The target is a YCII-related domain-containing protein from Nocardia alba.

Target sequence: MAHLVYFKKIRDELTEVEYLWGPSRDELDSSLVIDKTTFAALPGPPDSPAGQIILRARRGSDWPEVGVIAS

Starting nanobody, numbered sequentially along the chain: QVQLVESGGGLVQAGGSLKVSCAASGRISEFALMAWFRQAPGKEREFVSGIFRGGTTLYADSVKGRFTISRDNTKNTVSLQMDSLKPEDTAVYYCAAPHEGGYRIRLPERFHYWGQGTQVTVSS

The predicted pose of the binder on its target:
Amino acid sequence: MAHLVYFKKIRDELTEVEYLWGPSRDELDSSLVIDKTTFAALPGPPDSPAGQIILRARRGSDWPEVGVIAS
Amino acid sequence: QVQLVESGGGLVQAGGSLKVSCAASGRISEFALMAWFRQAPGKEREFVSGIFRGGTTLYADSVKGRFTISRDNTKNTVSLQMDSLKPEDTAVYYCAAPHEGGYRIRLPERFHYWGQGTQVTVSS
Repeated sequence: MAHLVYFKKIRDELTEVEYLWGPSRDELDSSLVIDKTTFAALPGPPDSPAGQIILRARRGSDWPEVGVIAS
Repeated sequence: QVQLVESGGGLVQAGGSLKVSCAASGRISEFALMAWFRQAPGKEREFVSGIFRGGTTLYADSVKGRFTISRDNTKNTVSLQMDSLKPEDTAVYYCAAPHEGGYRIRLPERFHYWGQGTQVTVSS
């Protein structure tokens, strides 16, 4: 089964970035913080979008403002 | 080691307003979010509202447009302004925070720190 995970950046600072994420654009019921230097992400439940957000940021974009991922 | 203490509950007539506040012993800016839950007699604890560290807010559908959550990092408090109160809003109101970041924050089992609650009673 494929599930969509939506995310939105809510904070972008020198050393870290913060996202809200969840099952729909209107239900962003989880958060995560990514360290921009180490790429450590917290919290790290298995369905978090952190890995895909990091991949998108490293491929030549700045940290994405919004997005959706099939999980 | 974190303590949360609610205040501001009371008795109010339907249509009235009330503000409840939550004070924390540690810095509230260190929590990924702070949330309000409520529990009416004979019912399970239900999510009311939350505010994430970055300032984004979330509301249960039943209170959207009537309740406003806010945070004051200087006073180290989170408040819930409750307007247009209805008898079904009668409950004990709890503030809560997770030990680590927010994950499925509508679920009370994701929260580690809880206050003892403050009673809000709305008479018809």

All structures and changes in binding described here are a computational model's predictions, not measurements.

Round 1. What happens when R104->N puts a short, neutral amide in the binder's CDR3?

Result: Predicted binding is reduced. R104 forms salt bridges with target D29 and D47, plus hydrogen bonds involving the backbone with target D29 and S30. With asparagine, the model cannot place the binder reliably, perhaps because this acidic patch favors a positive charge. The starting design remains the incumbent, the best so far.

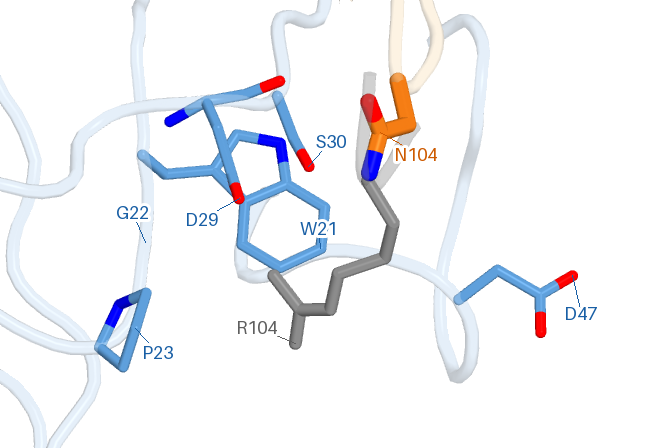
R104->N beside target D29, S30 and D47, with the old side chain gray, the new one orange and target residues blue. Each close-up shows one of several predicted models, with close polar atoms joined by dashes; some don't hold up in repeat predictions, and the text doesn't count them.

Round 2. How does F52->K, an aromatic ring exchanged for lysine in CDR2, affect the design?

Result: The variant is a poorer predicted binder and is dropped. F52 rests against target L20 and S31, whereas the lysine version has no dependable docking. A charged tip is probably a poor match for leucine's nonpolar surface.

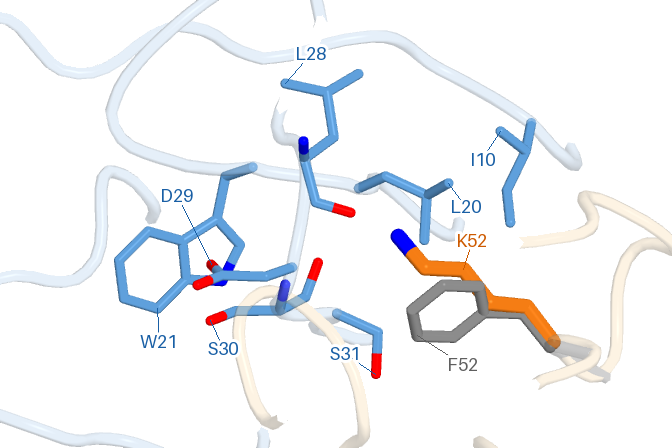
F52->K laid onto the earlier design's pose, near target I10, L20 and S31.

Round 3. What does R104->K do, changing the CDR3 side chain while keeping its charge?

Result: Predicted binding is essentially unchanged, and the incumbent stays. K104 retains the backbone hydrogen bonds with target D29 and S30 but not the salt bridges. Set beside asparagine, this suggests that a long, positive side chain matters more here than those particular bridges.

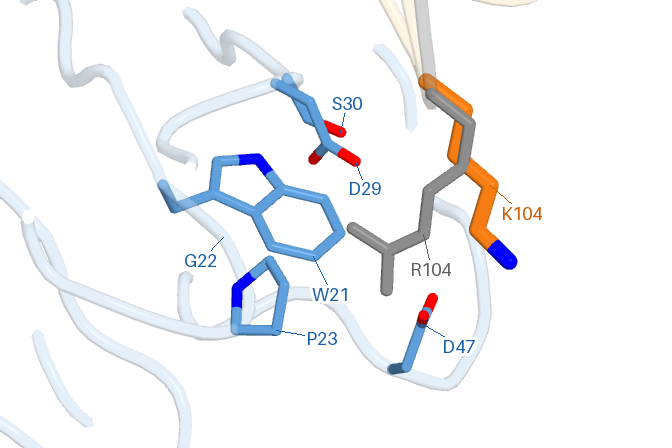
R104->K with target D29, S30 and D47.

Round 4. How does the binder fare with I105->K, which adds a positive charge to CDR3?

Result: It is less likely to bind, by the model, so I105 stays. The isoleucine lies against target D29, and their backbones share a hydrogen bond. Lysine yields no convincing complex despite the nearby acid, so the fit of a branched, nonpolar side chain may count for more than charge.

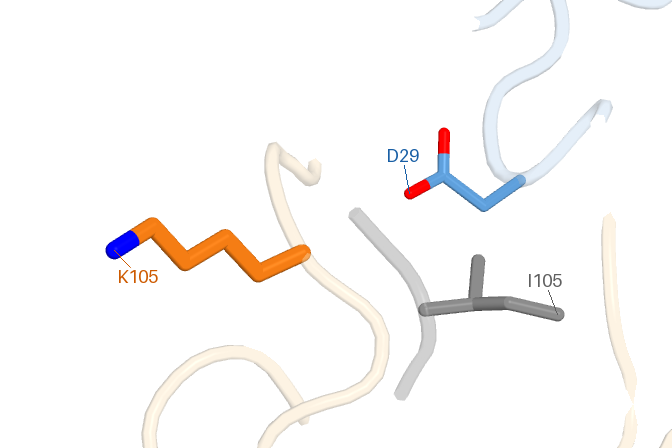
I105->K laid onto the earlier design's pose, next to target D29.

Round 5. What follows from Y103->G, which removes a CDR3 side chain altogether?

Result: Predicted binding is improved, and the variant becomes the incumbent. Y103 leans on target W21 and P45 and hydrogen-bonds to target D47. G103 instead makes a backbone-to-backbone hydrogen bond with target S31, and the binder shifts. Binder R53 gains a salt bridge with target E13, and binder I105 settles against target S30. In exchange, binder G102 loses its backbone pairing with target S31, and binder R104 its backbone bonds with target D29 and S30. Glycine's small size and flexibility plausibly let the loop sit better along this target strand.

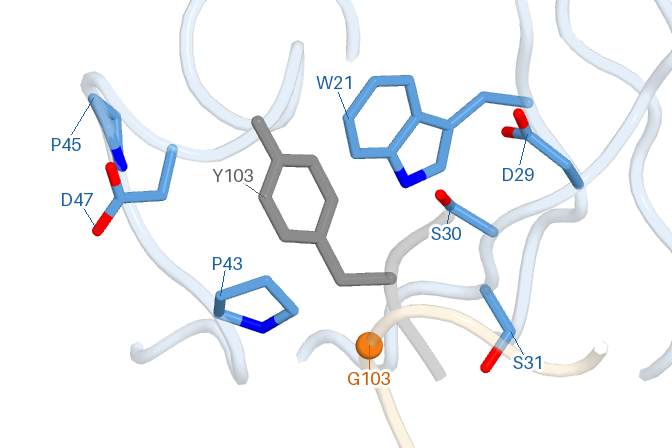
Y103->G among target W21, S31, P45 and D47.

Round 6. What is the effect of R53->S, a small polar residue in CDR2?

Result: Predicted binding is greatly reduced, and R53 is kept. Although it lies against the like-charged target R11, the arginine forms salt bridges with target E13 and E16. Serine leaves the binder's placement uncertain, which suggests that those attractions outweigh the repulsion.

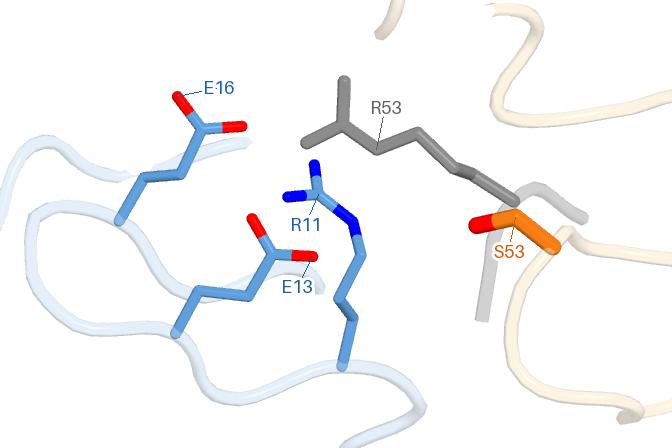
R53->S near target R11, E13 and E16.

Round 7. How does F52->L, which keeps this CDR2 position hydrophobic, compare with the incumbent?

Result: It is a far poorer predicted binder and is set aside. F52 now contacts target I10 as well as L20 and S31, but with leucine the model finds no reliable arrangement. Hydrophobicity alone seems insufficient, and the broad, flat ring may be needed to cover this surface.

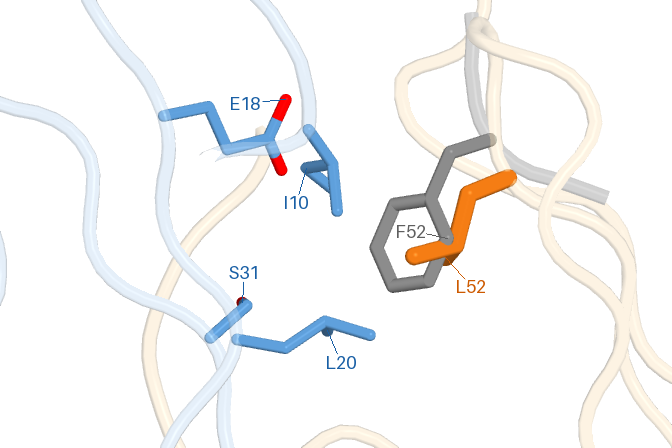
F52->L with target I10, E18, L20 and S31.

Round 8. What comes of E100->D, shortening an acidic CDR3 side chain by one carbon?

Result: The substitution is predicted to impair binding and is not carried forward. Both glutamate and aspartate lie against target L42, so the contacts do not explain the difference.

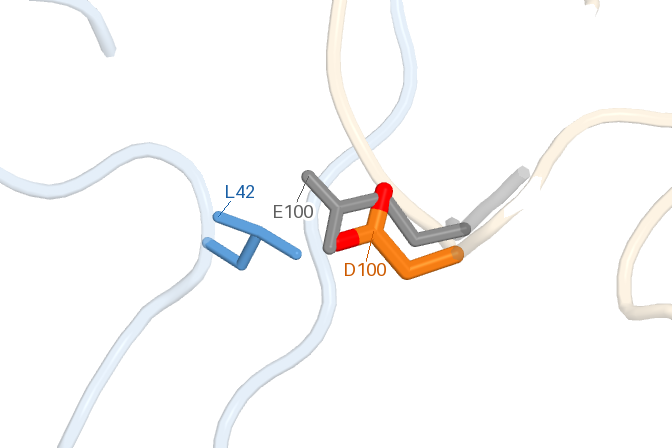
E100->D beside target L42.

Round 9. What comes of E100->R, reversing the charge at the same position?

Result: This is a better predicted binder and the new incumbent. R100 keeps the contact with target L42 and adds a salt bridge with target E16, an acid that neither glutamate nor aspartate would attract. Binder G102 trades a hydrogen bond to target S31 for backbone pairing with target P43, while binder R104 and I105 gain packing against target D29 and S31, respectively. The complementary charge probably helps seat the whole loop.

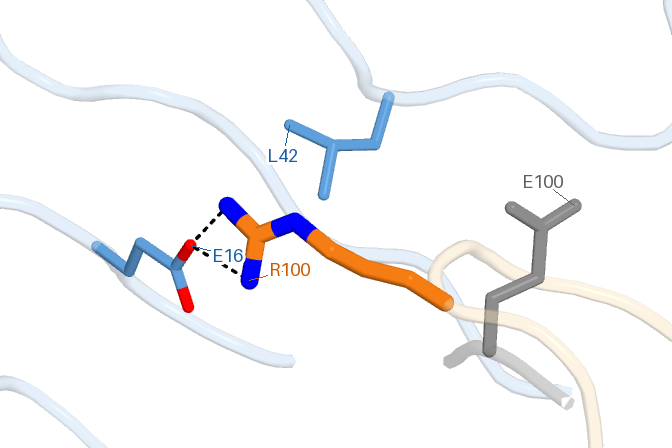
E100->R with target E16 and L42.

Round 10. How does the design respond to L33->R, a long, charged side chain in CDR1?

Result: It is much less likely to bind, by the model, and L33 stays. The leucine has no consistent contact with the target, yet the arginine variant cannot be docked with confidence. The contacts offer no explanation, though L33 may support the binder's own loops.

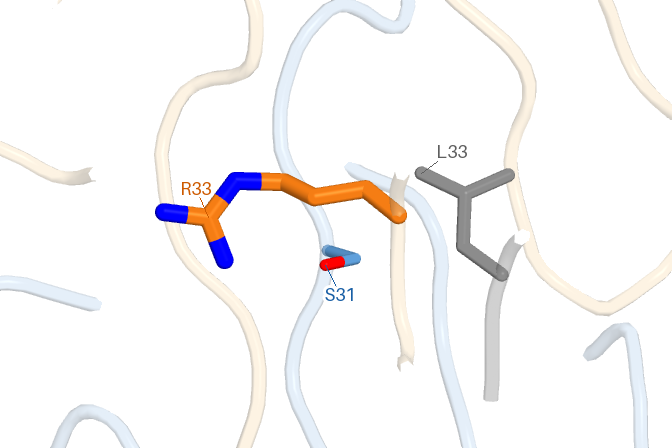
L33->R near target S31.

Round 11. What does A32->Y do, placing an aromatic ring in CDR1?

Result: Predicted binding is sharply reduced, so the incumbent holds. A32 only grazes target R11 and E18, and no trustworthy complex emerges with tyrosine. The space is probably too tight for a ring.

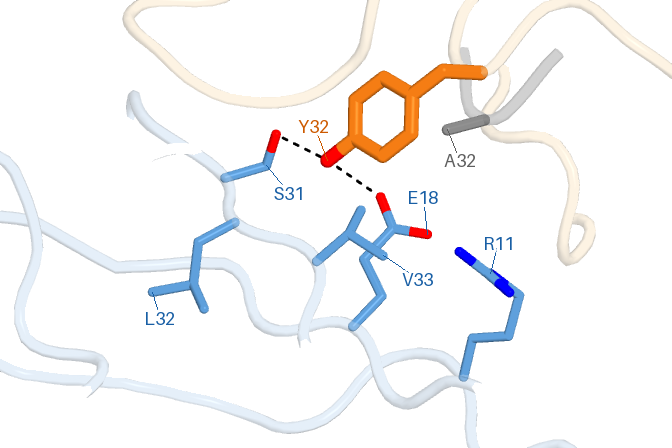
A32->Y among target R11, E18, S31, L32 and V33.

Round 12. What happens when G101->H gives this CDR3 position a side chain?

Result: The substitution is predicted to impair binding severely and is discarded. G101 brushes target S31, V33, L42 and P43. Histidine packs against V33, but the salt bridge from binder R100 to target E16 disappears. So do the backbone bond from binder G102 to target P43 and the packing of binder I105 on target S31. The added bulk seems to displace the loop.

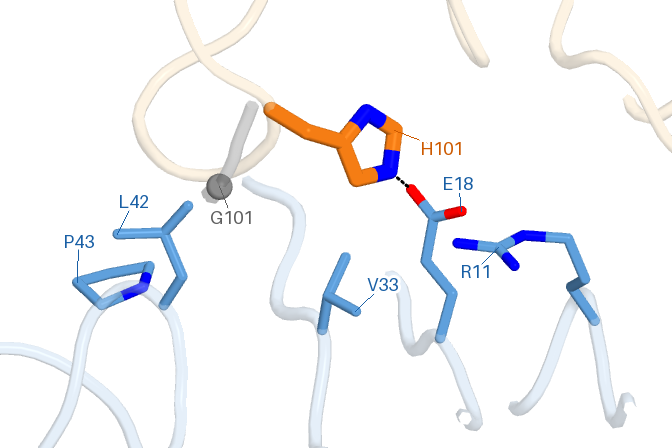
G101->H with target V33, L42 and P43.

Round 13. How does T56->P, which constrains the CDR2 backbone, turn out?

Result: The variant is a much poorer predicted binder, and T56 is retained. Threonine sits against target I10, while proline makes no lasting target contact. Losing that packing may be part of the cost, and proline may also distort the loop that carries binder F52 and R53.

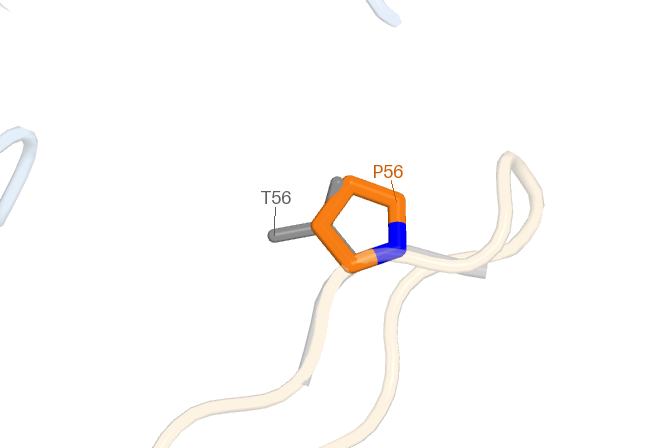
T56->P with the old binder laid onto the new pose and no target residue close enough to be drawn.

Round 14. What is the effect of G54->M, a long, nonpolar side chain in CDR2?

Result: Predicted binding is greatly reduced, leaving the incumbent in place. G54 makes only glancing contact with target I10 and R11, and the methionine variant has no well-defined bound position. There may be too little room, or the loop may need a backbone shape that favors glycine.

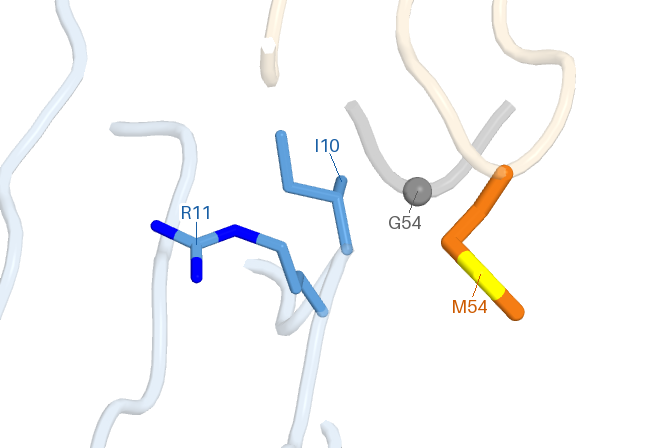
G54->M beside target I10 and R11.

Round 15. What does A32->S do, adding a hydroxyl in CDR1?

Result: The substitution is predicted to improve binding and joins the incumbent. Where alanine merely skims target R11 and E18, serine hydrogen-bonds to E18. Taken with the tyrosine variant, this suggests a site that rewards a hydrogen-bond donor only if it is small.

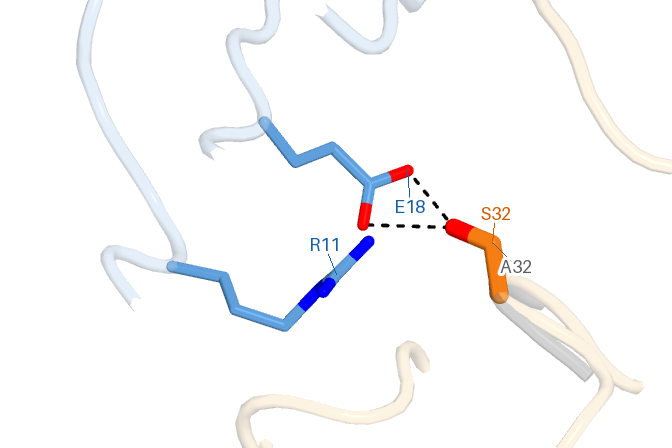
A32->S with target R11 and E18.

Round 16. How does R104->N fare in the CDR3 of the present incumbent?

Result: The variant is far less likely to bind, by the model, so R104 stays. Asparagine still touches target D29 but cannot form arginine's salt bridge. Binder R106 takes up a bridge with D29, yet binder G102 loses its backbone bond with target P43, and binder I105 loses its packing on target S30 and S31. A charge supplied from nearby apparently cannot hold the loop in the same way.

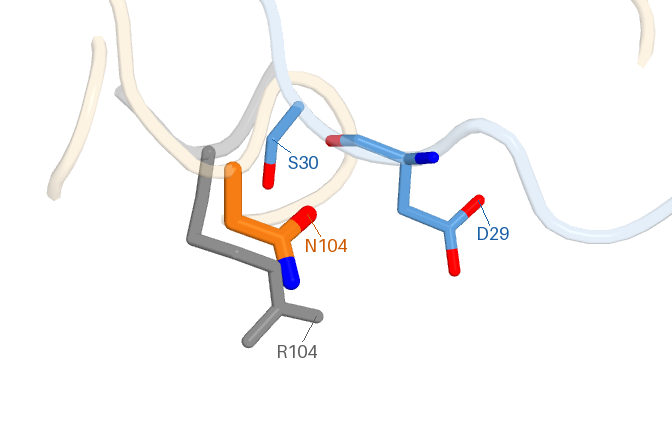
R104->N next to target D29 and S30.

Round 17. How does F52->K fare in the CDR2 of the present incumbent?

Result: Predicted binding is strongly reduced, and F52 is kept. The ring spans target I10, E18, L20 and S31, and lysine again gives no dependable docking. Even with the acidic E18 close by, a positive charge seems unable to replace aromatic packing.

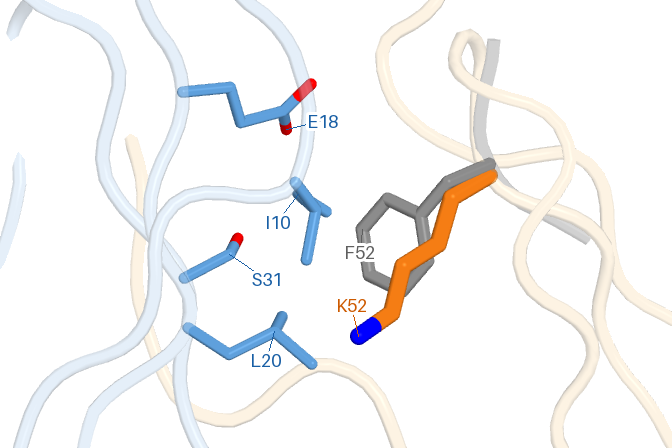
F52->K laid onto the earlier design's pose, near target I10, E18, L20 and S31.

The best design overall carries A32->S/E100->R/Y103->G. It is a far better predicted binder than the starting nanobody, although the model is only moderately confident of its interface.

Final sequence: QVQLVESGGGLVQAGGSLKVSCAASGRISEFSLMAWFRQAPGKEREFVSGIFRGGTTLYADSVKGRFTISRDNTKNTVSLQMDSLKPEDTAVYYCAAPHRGGGRIRLPERFHYWGQGTQVTVSS

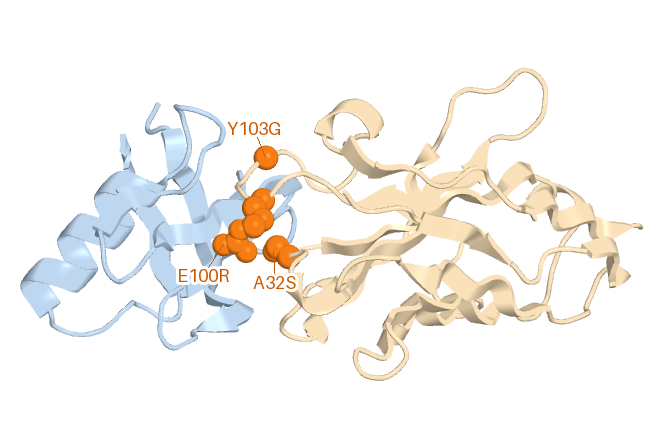
The whole final complex, with the target pale blue, the binder pale orange and the side chains that differ from the start as orange spheres.

Against this target, the predictions favor a CDR3 that lies close enough to bond backbone to backbone: binder G102 with target P43, G103 with target S31, and I105 with target D29. Glycine is preferred to the bulkier residues tried at binder positions 101 and 103, and isoleucine at 105 supplies packing along target D29 to S31.

They also favor long, positive side chains facing the target's acids, with binder R53 at target E13, R100 at target E16 and R104 at target D29. Lysine does about as well at 104 in the starting design. An aromatic ring at binder position 52 covers target I10 and L20, and a small hydroxyl at binder position 32 reaches target E18.

On the binder, the predictions argue against bulk at 32, 54 or 101, proline at 56, leucine at 52, an acid at 100, and short, neutral residues at 53 or 104. Positive charge has to be well placed: despite the target's acidic surface, adding it at binder position 33, 52 or 105 reduces predicted binding.